A phenylalanine on one of the helices of the target, an ABM domain-containing protein from a Gammaproteobacteria bacterium, meets side chains from two loops of the starting nanobody. The structures are models, so every effect on binding described here is a prediction rather than a measurement.

The target sequence is: MIIVNAKLETNSSNISKIKSEVELIEKETLLEEGCQDYAFSVELNNPNVIRITEKWDNQKALEAHFTTPHMIRFQSVLSDNPVDKITAFFYEAKEVSPQGLDMEAFE

The starting nanobody, numbered sequentially rather than by an antibody scheme, is: QVQLVESGGGLVQPRGSLRLSCAASGFTGSPLRTSWYRQAPGKEREMVSTISWDGKTTNYSDSVKGRFTISRDNAKNTVYLHMNSLKPEDTAVYYCNAIFPFLRPWGQGTQVTVSS

Structure prediction before any mutation:
């Protein structure tokens, strides 16, 4: 399973220009084979920072995503409307339940 | 914004070696994949080698397999192409390309010339 944590640092003018394209890429990406989660969010305490969380079955599914028409379109939107900074990290991950924890103790 | 800069090209004799570098700036983290391409005069751009974000998956075209090695240094945000046993047929402009979330930048290229 691949997890992507990304961050776009930008401004309110840029966010206004790209918002409809964010809606489109979210809807189209969630229909892709192997996409488990895909969402853009703003930080509550810094609304000029966009966080992107993605969950993919495997690296092959994530790689196919970068060749889709909607991803290529969104890349063009950001080229025309650049953000100040992009941060992104990829994780190969396995969903786990912590061993030896009494989950009732966290109630 | 995000930029890729190639370096390390030059003139080299046949059977010589070069190391190309692709340094990324304006981005924090690793690209999903970084690739080297080359284009000789009058020819189409062709893939040479690719490396995954964690460095564990590498691919080579048949024309360079066994002679070229791709590697990455995450601390320097740099991908290398180690070219050994160079031939006149390897003469080309070498470009790096990277797949980031939302961006697929190309470098400007670095010339490699293997004298005949």
């Amino acid at each position: 399973m691949i997890i992507v944590n990304a961050k776009l640092e930008t401004n309110s003018s840029n966010i206004s220009k790209i918002k409809s394209e964010v809606e489109l890429i979210e809807k189209e990406t969630l229909l892709e084979e192997g996409c488990q989660d895909y969402a853009f969010s703003v930080e509550l305490n810094n609304p000029n920072v966009i966080r992107i969380t993605e969950k993919w079955d495997n690296q092959k599914a994530l790689e196919a995503h970068f060749t889709t028409p909607h991803m290529i379109r969104f890349q063009s939107v950001l080229s025309d409307n650049p953000v100040d900074k992009i941060t992104a990290f990829f994780y190969e991950a396995k969903e786990v339940s912590p061993q030896g924890l009494d989950m009732e103790a966290f109630e | 914004q995000v930029q890729l800069v190639e370096s390390g090209g030059g003139l080299v004799q046949p059977r010589g070696s070069l190391r190309l570098s692709c340094a990324a700036s304006g981005f924090t983290g690793s690209p999903l994949r970084t690739s080297w391409y080359r284009q000789a005069p009058g020819k189409e751009r062709e893939m040479v080698s690719t490396i995954s974000w964690d460095g564990k998956t590498t691919n080579y075209s048949d024309s360079v397999k066994g002679r070229f090695t791709i590697s990455r240094d995450n601390a320097k945000n740099t991908v290398y192409l180690h070219m050994n046993s160079l031939k006149p047929e390897d003469t080309a402009v070498y470009y790096c390309n990277a797949i980031f979330p939302f961006l697929r930048p190309w470098g400007q290229g670095t010339q490699v010339t293997v004298s005949s």

That phenylalanine, F66, contacts the binder's L32 in CDR1 and I99 and R104 in CDR3. Nearby, the binder's F102 occupies a hydrophobic pocket between the target's helices and strands, while its T28 forms backbone hydrogen bonds with target strand residues I86 and A88. Each round alters the current lead, initially this design, and is compared with it.

The first round combines S30M in CDR1 with W53I in CDR2, and predicted affinity is lower. S30 only grazes target A88 and F90, whereas W53 rests against F90 and Y91. The variant cannot be placed reliably, so lost aromatic packing and crowding by methionine both remain possible causes.

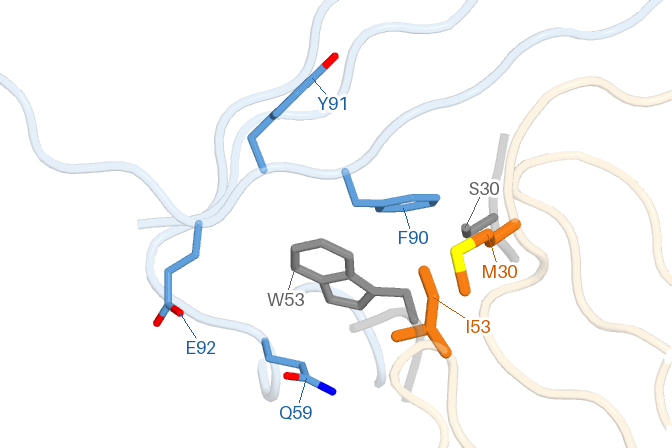
W53I and S30M near target Q59, F90, Y91 and E92, with old side chains gray, new ones orange and target residues blue. Only one of the repeated predictions is pictured each time, with dashes for its possible hydrogen bonds; only those that persist from model to model count as bonds in the text.

With F102L and R104I in CDR3, predicted affinity is essentially unchanged. Leucine keeps the pocket contacts with target L8, I52, M71, F74 and L78, losing F40. Isoleucine still lies against target F66 but gives up arginine's hydrogen bond to that backbone and its contact with Q75. The pocket apparently does not require a ring, and the lead stays as it is.

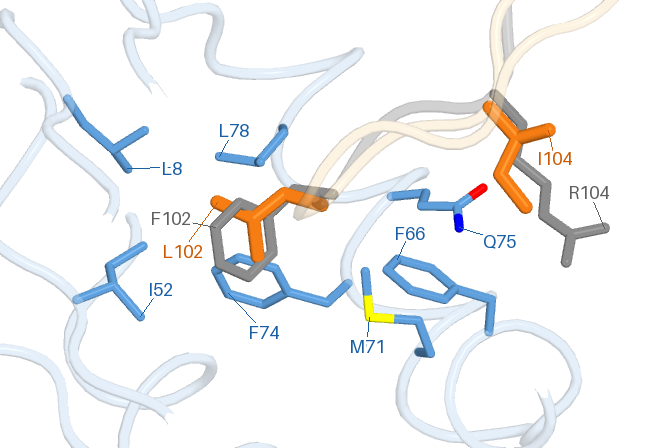
F102L and R104I among target L8, I52, F66, M71, F74, Q75 and L78.

G29F and L32N, both in CDR1, give a much lower predicted affinity. G29 lies lightly against target A88 and F89, and L32 covers L62, E63, F66 and F90. No dependable pose emerges, but a polar amide probably suits that largely hydrophobic patch poorly, and phenylalanine may not fit where glycine sits.

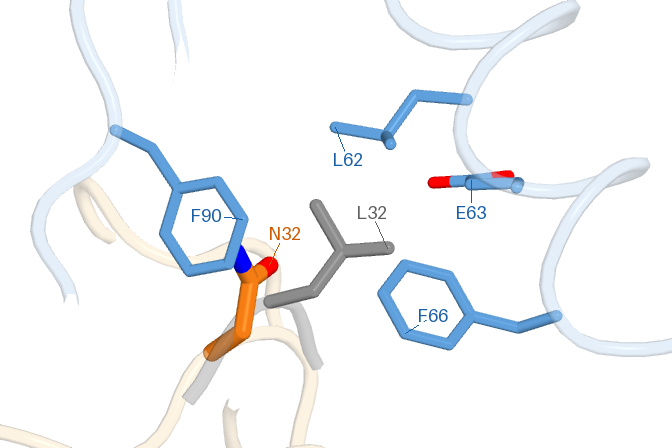
L32N beside target L62, E63, F66 and F90, with the variant laid onto the earlier design's pose.

Changing CDR3 by F100E and F102Y leaves predicted affinity about level. Position 100 is marginal to the interface with either side chain. Tyrosine trades most of phenylalanine's pocket contacts for packing on target A6 and a hydrogen bond to E54, retaining I52. In CDR1, S30 gains hydrogen bonds to the target strand while L32 loses its helix contacts. These shifts may cancel, and neither change is kept.

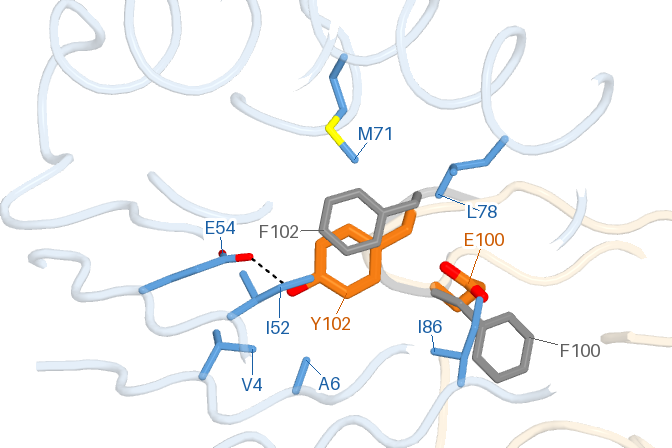
F102Y and F100E with target V4, A6, I52, E54, M71, L78 and I86.

G29D in CDR1 and S52N in CDR2 lower predicted affinity sharply. S52 only brushes target Q59, and the variant has no trustworthy pose. Both variants that replace G29 fare badly, suggesting that the loop needs glycine's small size or flexibility beside the strand, although neither tests it alone.

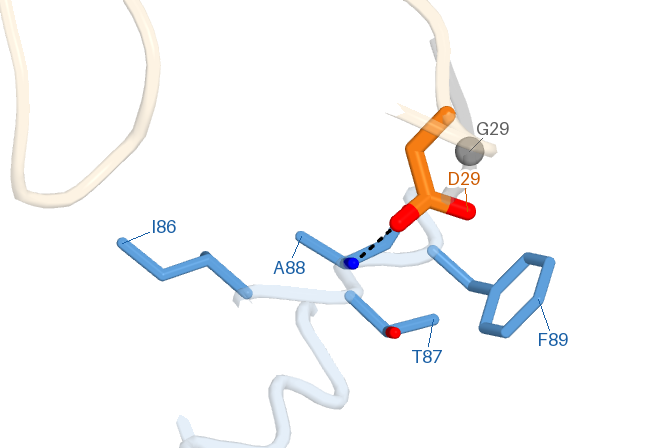
G29D beside target I86, T87, A88 and F89.

Predicted affinity also drops with F102M and L103N in CDR3, which replace the pocket residue and a leucine lying against target I86. The new contacts are uncertain. Since methionine remains hydrophobic, the polar asparagine is a plausible culprit, but the effects cannot be separated.

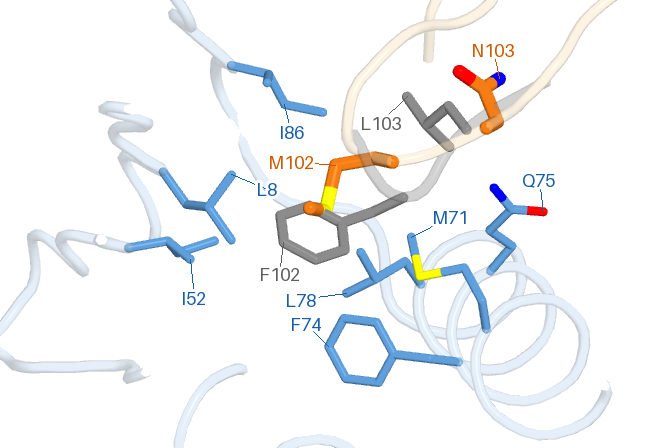
F102M and L103N near target L8, I52, M71, F74, Q75, L78 and I86.

F27W in CDR1 with P101S in CDR3 yields a lower predicted affinity. In the lead, F27 contacts target I86, and P101 sits against A88 and F90. The variant's placement is unresolved; tryptophan may be too large, or serine may sacrifice proline's packing and rigidity.

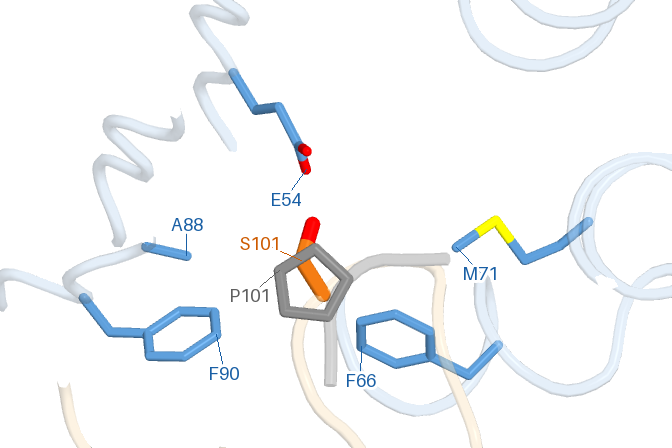
P101S among target E54, F66, M71, A88 and F90.

When F100H accompanies F102L, predicted affinity is lower. No reliable model shows what becomes of the pocket contacts or of the faint contact between binder F100 and target F66. Leucine was tolerated earlier alongside R104I, so histidine or this particular pairing may be responsible.

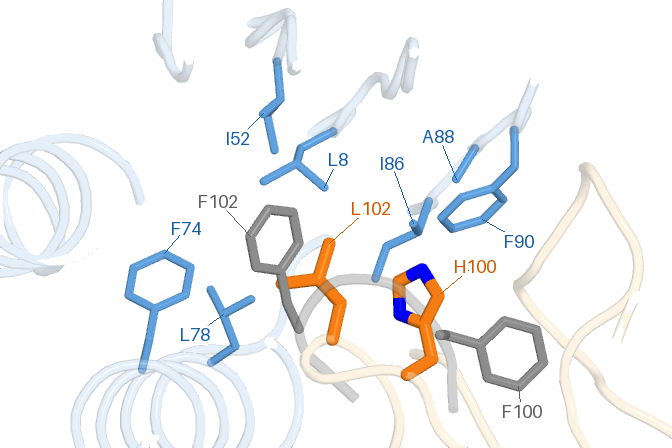
F102L and F100H with target L8, I52, F74, L78, I86, A88 and F90.

R33K in CDR1 and I99T in CDR3 make little difference to predicted affinity. Lysine fails to maintain arginine's salt bridge with target E63, while threonine still contacts F66 as isoleucine does. The salt bridge therefore seems dispensable here, though the lead keeps its original residues.

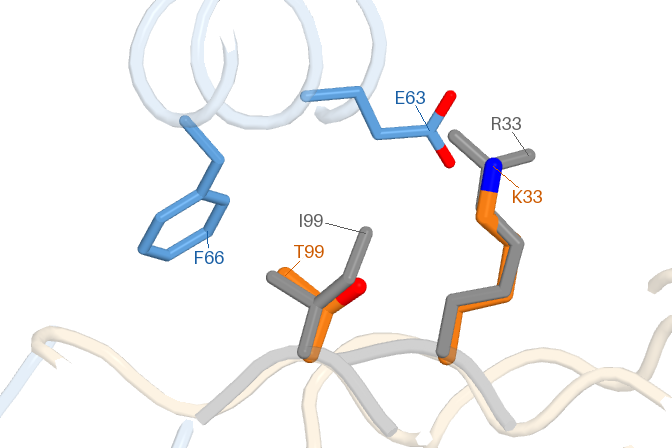
I99T and R33K beside target E63 and F66.

For F100L and R104F in CDR3, predicted affinity again holds roughly steady. Leucine, like the ring it replaces, scarcely reaches target F66. F104 loses arginine's hydrogen bond but adds target M71 to its packing on F66 and Q75, and the binder's V2 and G26 engage target I86. With some contacts lost elsewhere, there is no net advantage, and the pair is set aside.

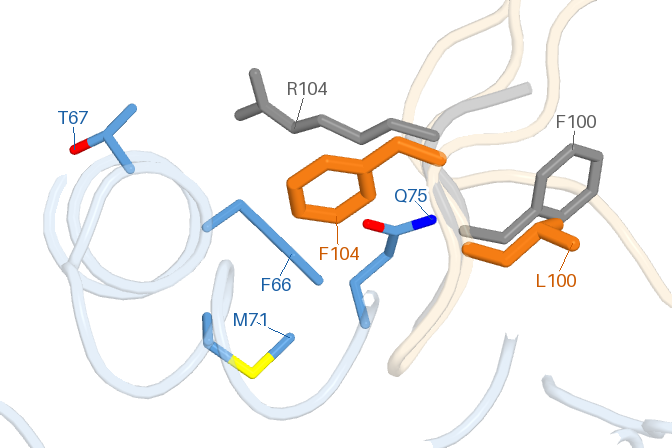
R104F and F100L near target F66, T67, M71 and Q75.

A large fall in predicted affinity follows I99W and F102K in CDR3. The variant has no convincing pose. Lysine would bring a charge into the mostly hydrophobic pocket, which is generally costly, and tryptophan could crowd target F66 where isoleucine fits.

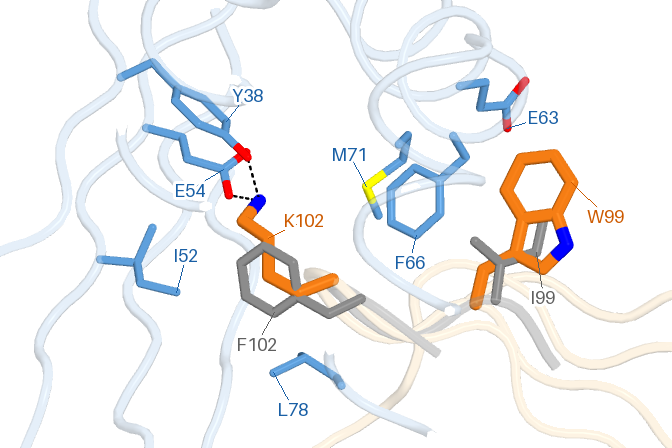
F102K and I99W with target Y38, I52, E54, E63, F66, M71 and L78.

L32F in CDR1 and T57D in CDR2 give a much higher predicted affinity, and this variant becomes the current lead. Phenylalanine keeps leucine's contacts with target L62, E63, F66 and F90 and also reaches Q59. T57 has no stable contact, whereas aspartate hydrogen-bonds to target Q59, despite lying near the negative charge of E63. Fuller packing among aromatic rings and the new bond may both contribute.

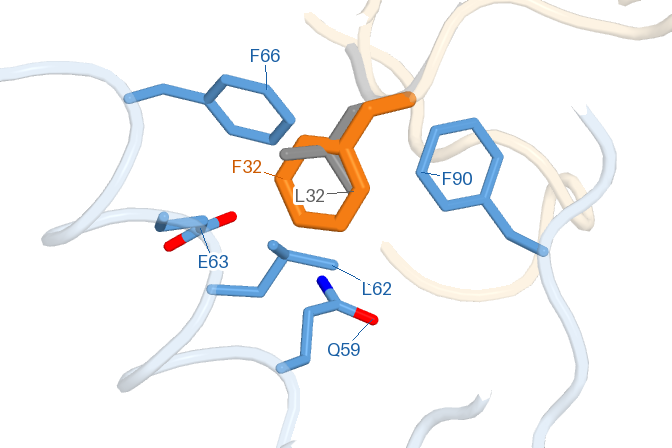
L32F against target Q59, L62, E63, F66 and F90.

Against this lead, P101S and R104K in CDR3 lower predicted affinity. Lysine preserves arginine's hydrogen bond to the target F66 backbone and its packing on Q75. Serine replaces proline's close fit on target A88 and F90 with glancing contacts, and new packing by binder F100 along that strand evidently does not compensate. Both variants carrying P101S decline, which points toward the lost proline without isolating it.

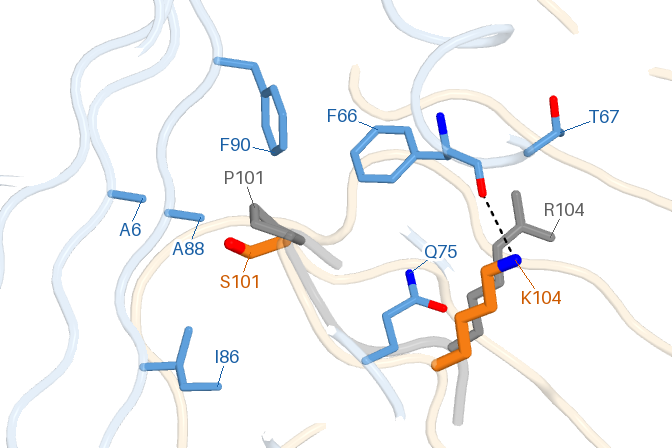
P101S and R104K among target A6, F66, T67, Q75, I86, A88 and F90.

Predicted affinity is higher with K56R in CDR2 and F102V in CDR3, and both are carried forward. Either basic residue at position 56 makes only slight contact with target E92. Valine retains target F40, F74 and L78, gains L8 and releases I52 and M71. The binder's Q1 and G26 form backbone hydrogen bonds with target D84 and I86, and its V2 packs on I86, while R104 loses its contacts. A smaller pocket residue may let the binder settle closer to the strand.

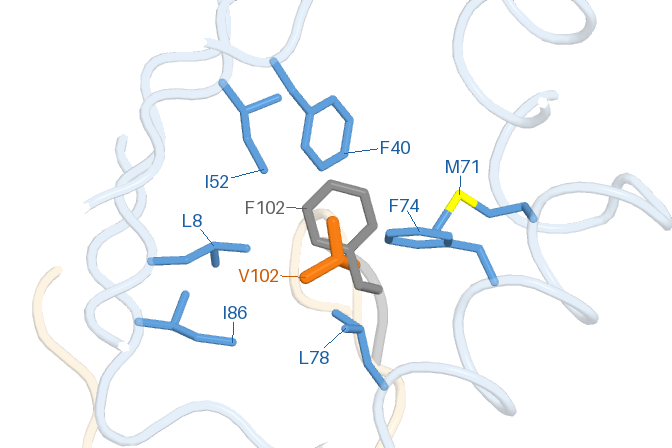
F102V with target L8, F40, I52, M71, F74, L78 and I86.

G26K in CDR1 and S52T in CDR2 raise predicted affinity, making this the current lead. K26 keeps glycine's backbone hydrogen bond to target I86, and T52 lightly touches Q59 where serine has no lasting contact. The binder's Q1 exchanges its bond to target D84 for bonds to the backbones of L78 and V83. Lysine could complement the acidic D84, but no salt bridge is modelled, and the contacts at the changed positions do little to explain the gain.

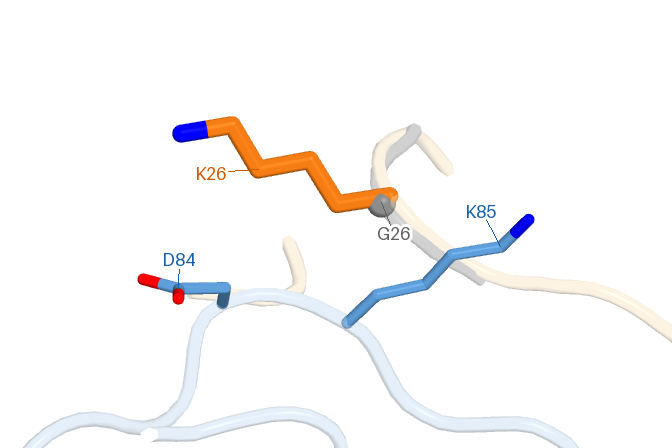
G26K beside target D84 and K85.

With F32A in CDR1 and L103P in CDR3, predicted affinity is far lower. No secure pose is found. Alanine is presumably too short to cover the patch around target F66 and F90, while proline may distort the loop and forfeit leucine's packing on target L78 and I86.

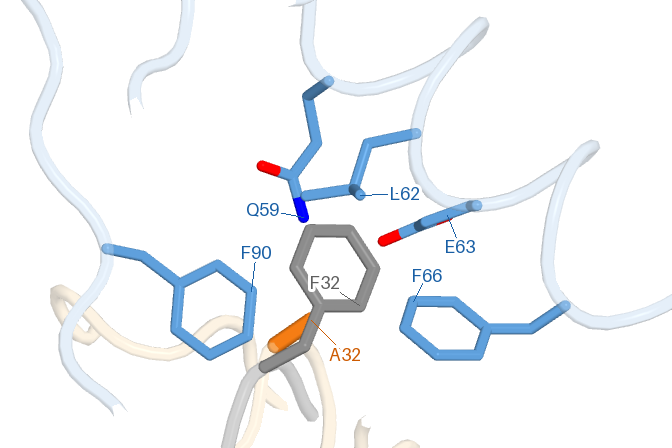
F32A near target Q59, L62, E63, F66 and F90.

The best design overall therefore carries G26K, L32F, S52T, K56R, T57D and F102V. Its interface is modelled with confidence, and its predicted affinity is much higher than that of the starting nanobody.

Its sequence is: QVQLVESGGGLVQPRGSLRLSCAASKFTGSPFRTSWYRQAPGKEREMVSTITWDGRDTNYSDSVKGRFTISRDNAKNTVYLHMNSLKPEDTAVYYCNAIFPVLRPWGQGTQVTVSS

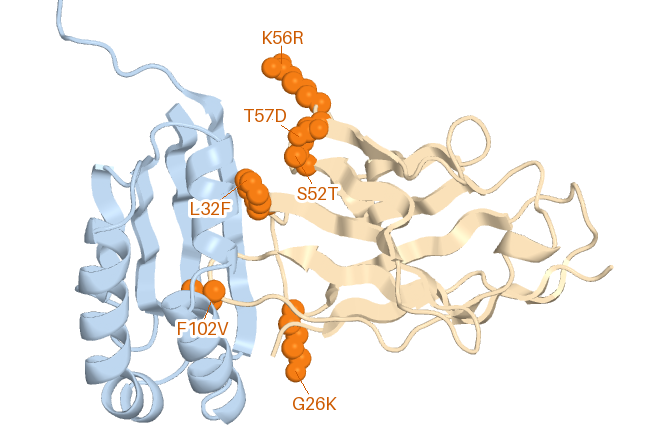
The final complex, with the target pale blue, the binder pale orange and side chains that differ from the start as orange spheres.

The predictions favor a binder that joins backbone pairing along target I86 and A88 to hydrophobic packing beside it, although paired changes leave each position's share uncertain. Binder position 32 does best with a large aromatic side chain over target L62, F66 and F90, accompanied by an aspartate at 57 that bonds to target Q59. The pocket lined by target L8, F40, F74 and L78 accepts several uncharged side chains at binder position 102, with compact valine in the best design. The binder's G29, W53, P101 and L103 appear worth preserving, while positions 33 and 104 seem more permissive. The models argue against bulk or charge at 29, a small or polar residue at 32, lysine in the pocket, serine at 101, and asparagine or proline at 103.